A minibinder for lumazine synthase

The target is 6,7-dimethyl-8-ribityllumazine synthase from the Bacteroidota/Chlorobiota group: MKVSIIYSRFNPEITSGLLEGAKKALKDKGIEERDIEIIDVPGAYEIPIVMEALCAKINRPDAVVLLGCIIKGETAHFEYVSGPVSDSIVRISYENMMPCGFGVLTTYNDEQAEQRSQLPPDSENNKGYEAALVAIEMYEKINNI

The starting binder has 91 residues: SVRERYERRAEKMFELRREFLEEFMRTPLAFAALRSMRKQFEEQMARLKTAEELEALYREFFEGFMEYVRERGGVSEEDLERLRERHEAIR

Computed backbone of the complex, before any changes:
């Protein structure tokens, strides 16, 4: 199983925890490091276009894991980014039949993001861990229909 | 025309790949990946003008399909070599 992880560098202390969580979940499921591709992007807004580019590869991934952190600020930026990112990811997944794990945090403050990106990770304390598990499960479910 | 020849050749090649997946790798996501490869091939072929460019595109997409199958296991190198031989026989 070939998995691509796309992770945002914005809020790096949070997203590094999400990345470690996703990697741990893939390893726990027996996916070897050589079968994992990791691509970083500046922010969550850049995730959908990289996902689309991966779907267009000749040797596309079997599933993708999407990691980012968008924390609400004093402006409307939060809503202008979080909605379009989520909608685009759902559309790209559906249009390409690409299983994906959605691990882009959209929280009101830093503490909520920290609580969802903890190490050592599990499916309850780390959204990146959970997102990677979802990607694997959806890959398996689709292939058994 | 040259383009028409390559279009007919492409149809044969993608049918061969579909038949191969049906025999050795019958999963919905493998067929989705093949559909994606075909879409990308057709879009790129429409932008090319020379037989040299078209031939390079054919090689790229065939080797990409071989890599896709090989990396996921469950198919022998003997079966992959037979696929290559059948592909090269398409004119």
């Amino acid at each position: 199983m070939k998995v691509s992880i796309i992770y945002s560098r914005f809020n790096p202390e949070i997203t590094s925890g999400l990345l470690e969580g996703a990697k741990k979940a893939l390893k726990d499921k027996g996916i070897e490091e050589r079968d994992i591709e990791i691509i970083d992007v500046p922010g969550a807004y850049e995730i959908p276009i990289v996902m689309e580019a991966l779907c267009a590869k000749i040797n596309r991934p079997d599933a993708v894991v999407l990691l980012g952190c968008i924390i609400k600020g004093e402006t409307a930026h939060f809503e202008y980014v979080s909605g379009p990112v989520s909608d685009s990811i759902v559309r790209i997944s559906y249009e390409n039949m690409m299983p994906c794990g959605f691990g882009v945090l959209t929280t009101y403050n830093d503490e909520q993001a920290e609580q969802r990106s903890q190490l050592p990770p599990d499916s309850e304390n780390n959204k990146g861990y959970e997102a990677a598990l979802v990607a694997i499960e959806m890959y398996e479910k689709i292939n058994n229909i | 025309s040259v383009r028409e020849r390559y279009e007919r050749r492409a149809e044969k090649m993608f049918e061969l790949r579909r038949e191969f997946l049906e025999e050795f790798m019958r999963t919905p996501l493998a067929f989705a990946a093949l559909r994606s490869m075909r879409k990308q091939f057709e879009e790129q072929m429409a932008r090319l003008k020379t037989a040299e460019e078209l031939e390079a595109l054919y090689r790229e997409f065939f080797e990409g399909f071989m890599e896709y199958v090989r990396e996921r296991g469950g198919v022998s190198e003997e079966d992959l070599e037979r696929l290559r031989e059948r592909h090269e026989a398409i004119r």

On the target, Met97, Pro99, Tyr139 and Ile142 form a nonpolar patch beside Asn143, and the site continues along Cys55 to Asp62 and over to Lys2. The binder's second helix sets Leu29 on the patch, its third brings Glu71 and Arg72 to the charged end, and both meet target Ile58.

All structures and outcomes here are computed predictions, untested by experiment. Each mutant is made from, and compared with, the best design so far, called the template.

The first mutant has tyrosine in place of Glu60 and isoleucine in place of Arg72. Computed binding goes down sharply, and the binder cannot be placed reliably. Glu60 lay against target Ile58, while Arg72 made a salt bridge to target Asp62 and hydrogen bonds to target Asn59 and the Arg60 backbone, bonds an isoleucine side chain cannot make.

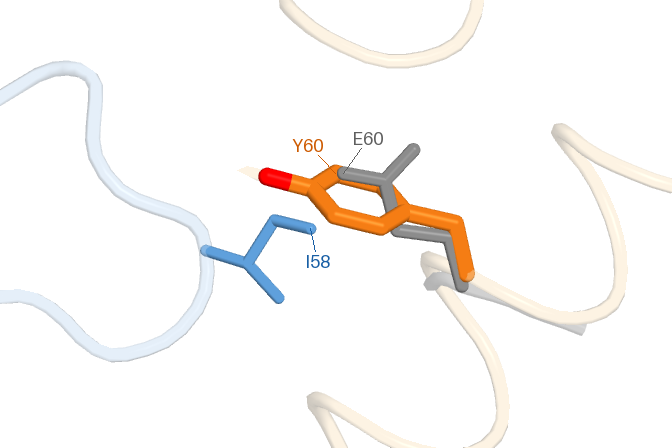
Tyrosine in place of Glu60, overlaid on the template's pose near target Ile58, with the old side chain gray, the new orange and the target blue. These views use one predicted model apiece and draw its polar contacts as dashes; the text goes by what most predictions agree on, which may be fewer bonds.

Alanine in place of Arg17 and threonine in place of Asp79 leave predicted affinity about the same. Neither position holds a lasting contact before or after, though Arg72 loses some packing against target Lys2 and Asp62.

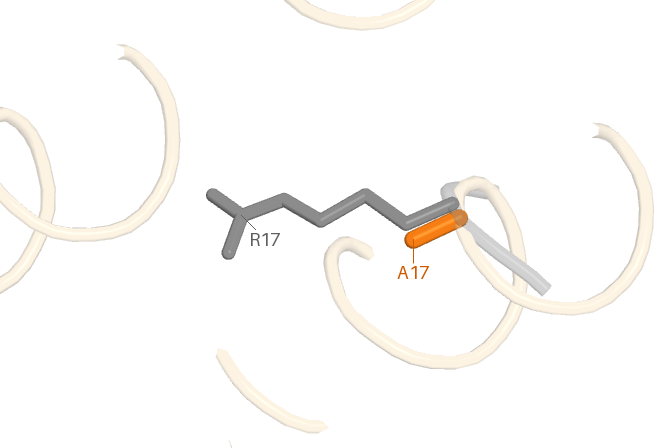
Alanine in place of Arg17, with no target residue nearby.

Isoleucine in place of Pro28, with arginine in place of Ala33, is predicted to destabilize the complex greatly. No dependable binding mode remains. Pro28 rested on target Ile142 and Asn143, and Ala33 grazed target Arg60, which might repel another arginine.

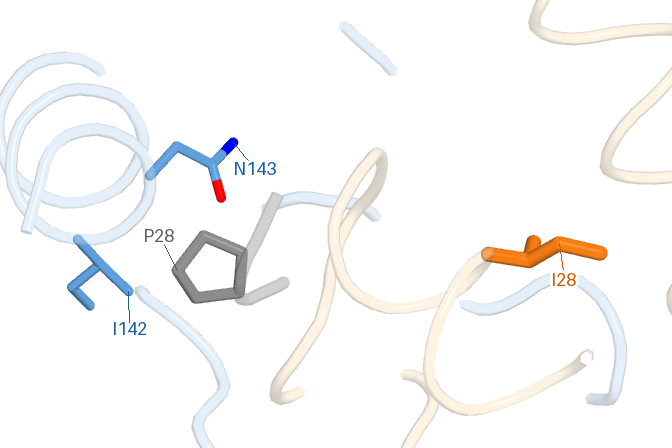
Isoleucine in place of Pro28, overlaid on the template's pose beside target Ile142 and Asn143.

With alanine in place of Pro28 and tryptophan in place of Glu71, the binder is predicted to bind far more weakly, its position uncertain. Tryptophan cannot reproduce the salt bridge from Glu71 to target Lys2, and alanine offers less packing surface than proline.

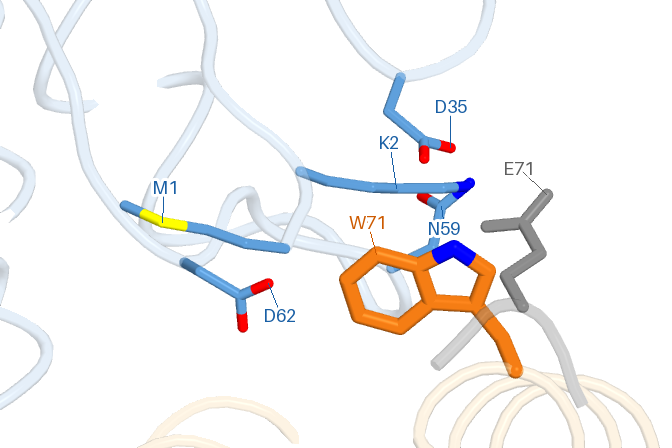
Tryptophan in place of Glu71, near target Lys2, Asn59 and Asp62.

Arginine in place of Leu29 and glutamine in place of Arg72 are expected to reduce affinity severely. No clear docking emerges. Plausibly the nonpolar patch resists burying a charge, and neutral glutamine cannot form the ion pair with target Asp62.

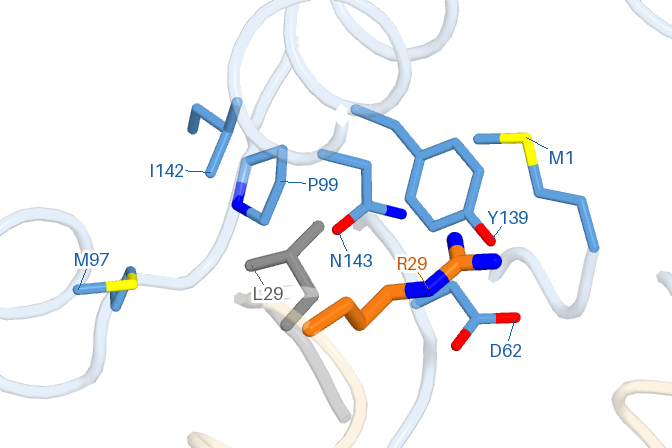
Arginine in place of Leu29, overlaid on the template's pose among target Met97, Pro99, Tyr139 and Ile142.

With lysine in place of Pro28 and aspartate in place of Glu71, computed binding goes up, and this mutant becomes the template. Where proline met target Ile142 and Asn143, lysine reaches target Ile145, lying against it and hydrogen bonding to its backbone. The shorter acid keeps the salt bridge to target Lys2 and the hydrogen bond to target Asn59. Either change could be responsible.

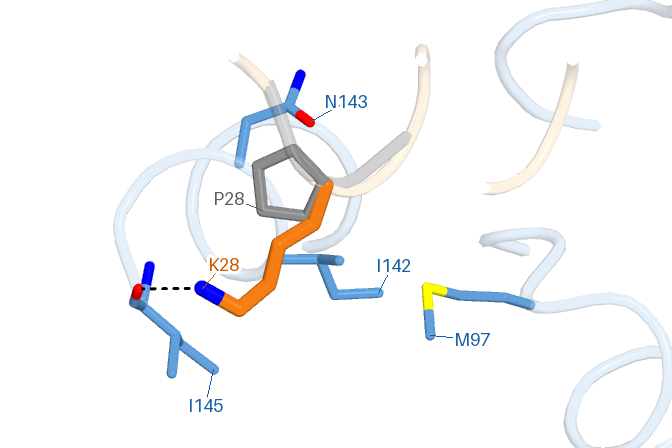
Lysine in place of Pro28, near target Ile142, Asn143 and Ile145.

Asparagine in place of Ser36 and alanine in place of Asp79 make little difference to computed binding. Asparagine takes over serine's hydrogen bond to the backbone of target Cys55, and position 79 stays out of the interface.

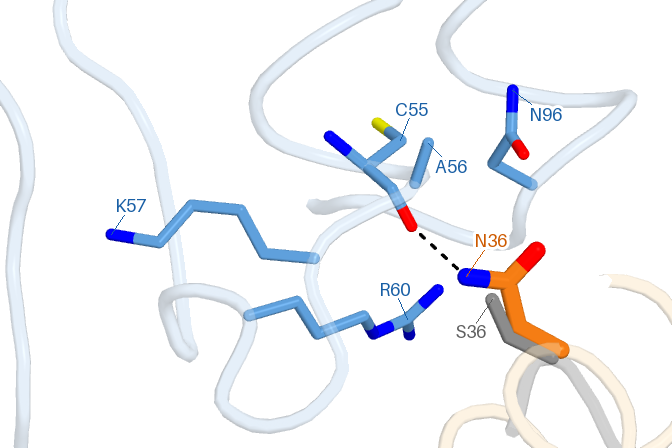
Asparagine in place of Ser36, near target Cys55, Ala56 and Arg60.

Alanine in place of Lys28, with isoleucine in place of Glu43, is predicted to weaken binding greatly, leaving the pose unresolved. Alanine lacks the reach and the amine that lysine offered target Ile145. Glu43 had no regular partner on the target, but an indirect effect is possible.

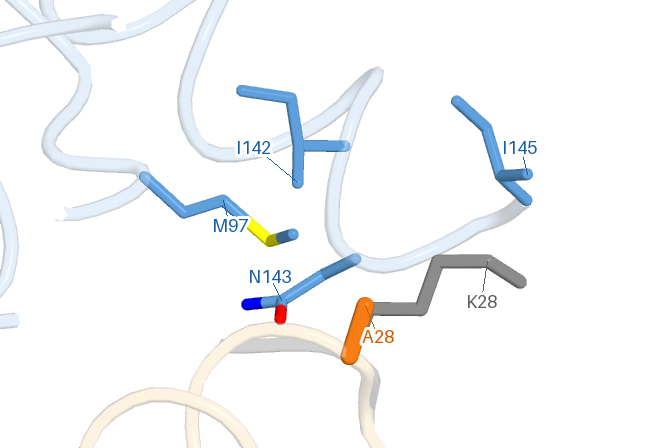
Alanine in place of Lys28, near target Ile142, Asn143 and Ile145.

Tyrosine in place of Thr27 and valine in place of Met37 send computed binding steeply down. Threonine sat against target Asn143, which tyrosine only brushes. Valine still meets target Ile58, and Gln40 even gains a hydrogen bond to the backbone of target Ala56, so the contacts hardly explain so large a loss. Valine's poor fit to helices may contribute.

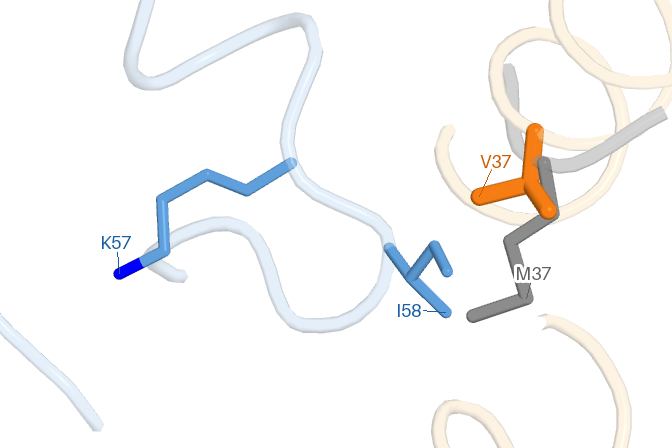
Valine in place of Met37, beside target Lys57 and Ile58.

Asparagine in place of Ser36, now with tyrosine in place of Phe61, leaves predicted affinity essentially level. This time asparagine misses the hydrogen bond to target Cys55, while tyrosine leans on target Ile58 as phenylalanine did.

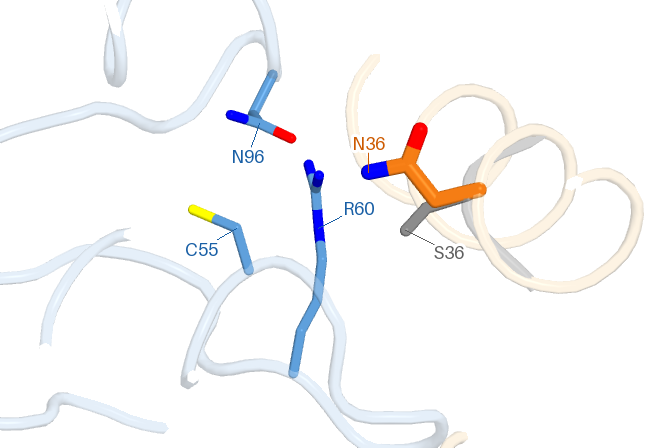
Asparagine in place of Ser36, near target Cys55, Arg60 and Asn96.

The mutant with proline in place of Arg26 and tyrosine in place of Phe61 is predicted to bind more tightly, and both changes are kept. The ring stays on target Ile58, and neither residue at 26 engages the target, so the contacts offer no explanation. Proline may stiffen the loop before the second helix, though it is never tried alone.

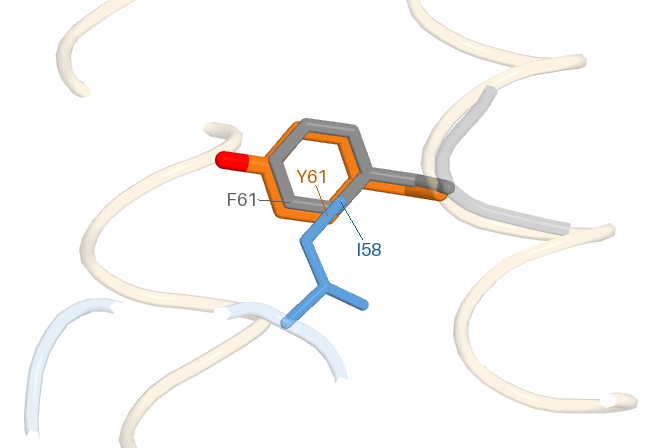
Tyrosine in place of Phe61, beside target Ile58.

Tryptophan in place of Gln40 and valine in place of Arg72 are predicted to destabilize the complex severely, and no trustworthy placement is found. Gln40 touched target Ala56 and hydrogen bonded to its backbone, where an indole may be too bulky. Valine forfeits arginine's polar bonds.

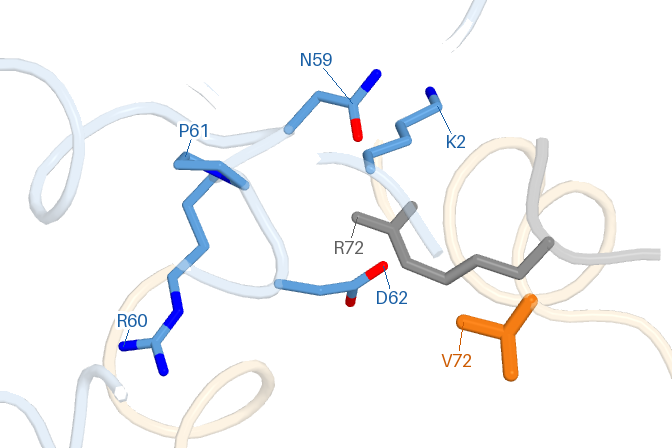
Valine in place of Arg72, near target Lys2, Asn59, Arg60 and Asp62.

With valine in place of Tyr61 and leucine in place of Glu67, computed binding falls a long way. Valine still contacts target Ile58 but probably covers it less well than a ring. Leucine only skims target Asn59, against which Glu67 had settled. Added packing between Asp71 and target Lys2 evidently does not compensate.

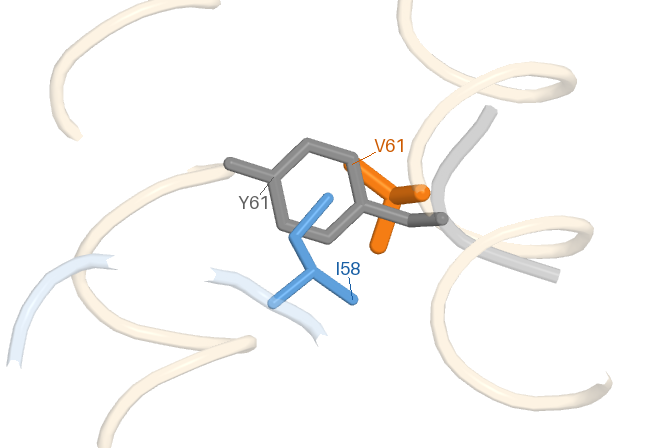
Valine in place of Tyr61, beside target Ile58.

Leucine in place of Ala32 and phenylalanine in place of Arg35 are expected to reduce affinity greatly, with no well-defined complex. Ala32 sat directly against target Met97, with Arg35 at its fringe, so added bulk here may push the helix off the patch.

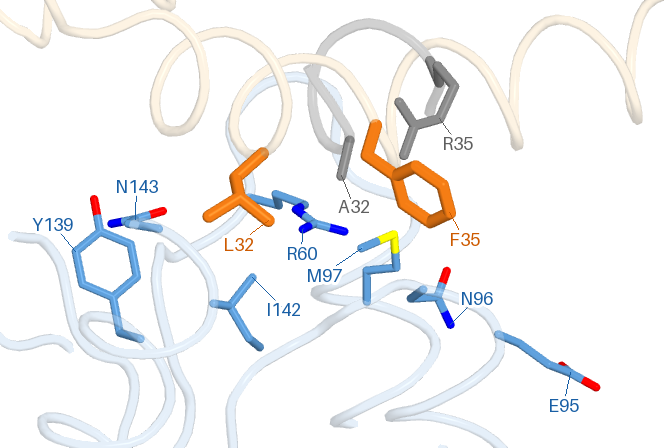
Leucine in place of Ala32 and phenylalanine in place of Arg35, near target Asn96, Met97 and Tyr139.

A binder with tyrosine in place of Leu29 and valine in place of Arg72 is predicted to bind much more weakly, and its location is unclear. The ring may be too large for leucine's seat, and the salt bridge to target Asp62 is again impossible.

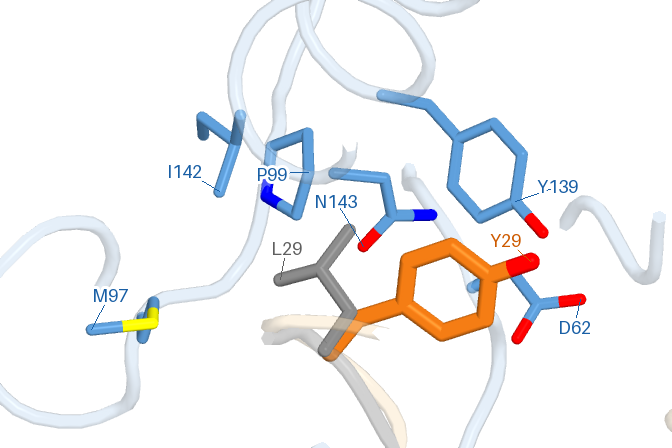
Tyrosine in place of Leu29, overlaid on the template's pose among target Met97, Pro99, Tyr139 and Ile142.

Threonine in place of Phe65 and asparagine in place of Asp71 bring computed binding down sharply. Although similar in size to aspartate, asparagine loses both target Lys2 and Asn59, suggesting that the charge matters. Position 65 remains marginal to target Ile58, but losing its ring could disturb the binder's own packing.

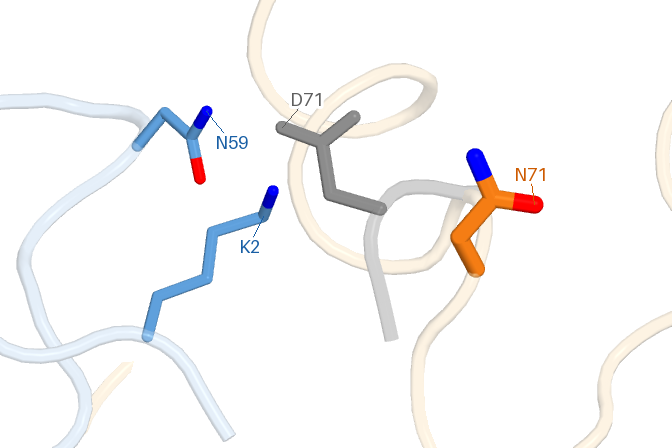
Asparagine in place of Asp71, near target Lys2 and Asn59.

Tyrosine in place of Phe65, with glycine in place of Arg72, is predicted to destabilize the complex heavily, and no convincing arrangement remains. Phe65 had only glancing contact with target Ile58. Glycine removes the whole side chain that tied together target Asn59, Arg60 and Asp62, and may also loosen the helix.

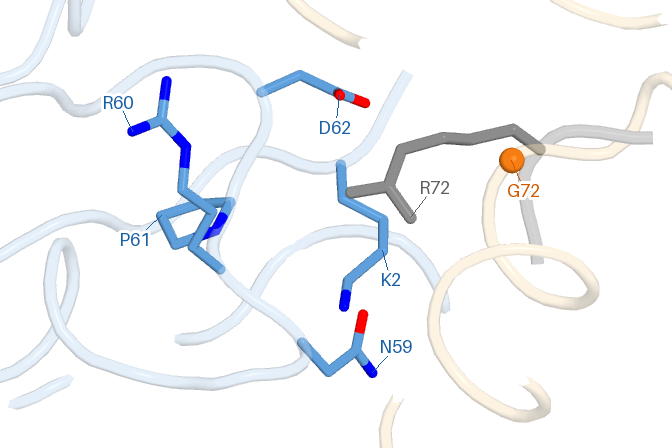
Glycine in place of Arg72, near target Lys2, Asn59, Arg60 and Asp62.

Isoleucine in place of Leu29 and asparagine in place of Gln40 are expected to enhance affinity, and both are kept. Isoleucine retains leucine's partners on the patch and its main-chain hydrogen bond to target Asn143. Asparagine gives up packing against target Ala56 but still bonds to its backbone. The Lys28 backbone gains a hydrogen bond to target Asn143, so together the changes may seat the helix better.

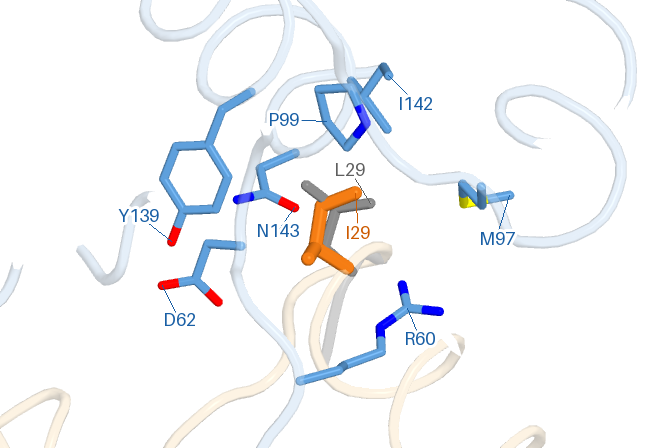
Isoleucine in place of Leu29, among target Met97, Pro99, Tyr139, Ile142 and Asn143.

This is the best design of the run, carrying Pro26, Lys28, Ile29, Asn40, Tyr61 and Asp71, and it is predicted to bind far more tightly than the start: SVRERYERRAEKMFELRREFLEEFMPTKIAFAALRSMRKNFEEQMARLKTAEELEALYREYFEGFMEYVRDRGGVSEEDLERLRERHEAIR

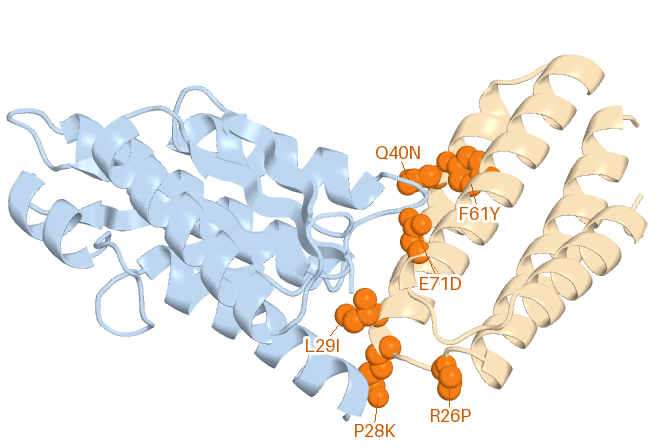
The final complex, with the target pale blue, the binder pale orange and the changed side chains as orange spheres.

Because the changes come in pairs, preferences at single positions are inferences. The predictions favor a branched aliphatic residue at binder position 29 on the nonpolar patch, small residues at 32 and 33, and lysine at 28 reaching target Ile145, preceded by proline and threonine. Modest hydrogen bond donors at 36 and 40 suit the target backbone at Cys55 and Ala56, while methionine at 37 and an aromatic ring at 61 suit target Ile58.

At the charged end, they favor an acid at 71 for target Lys2 and arginine at 72 for target Asp62, both also bonding to target Asn59. They argue against removing either charge, putting a charge or a ring at 29, crowding the second helix's contact face, or shrinking the side chains around target Ile58.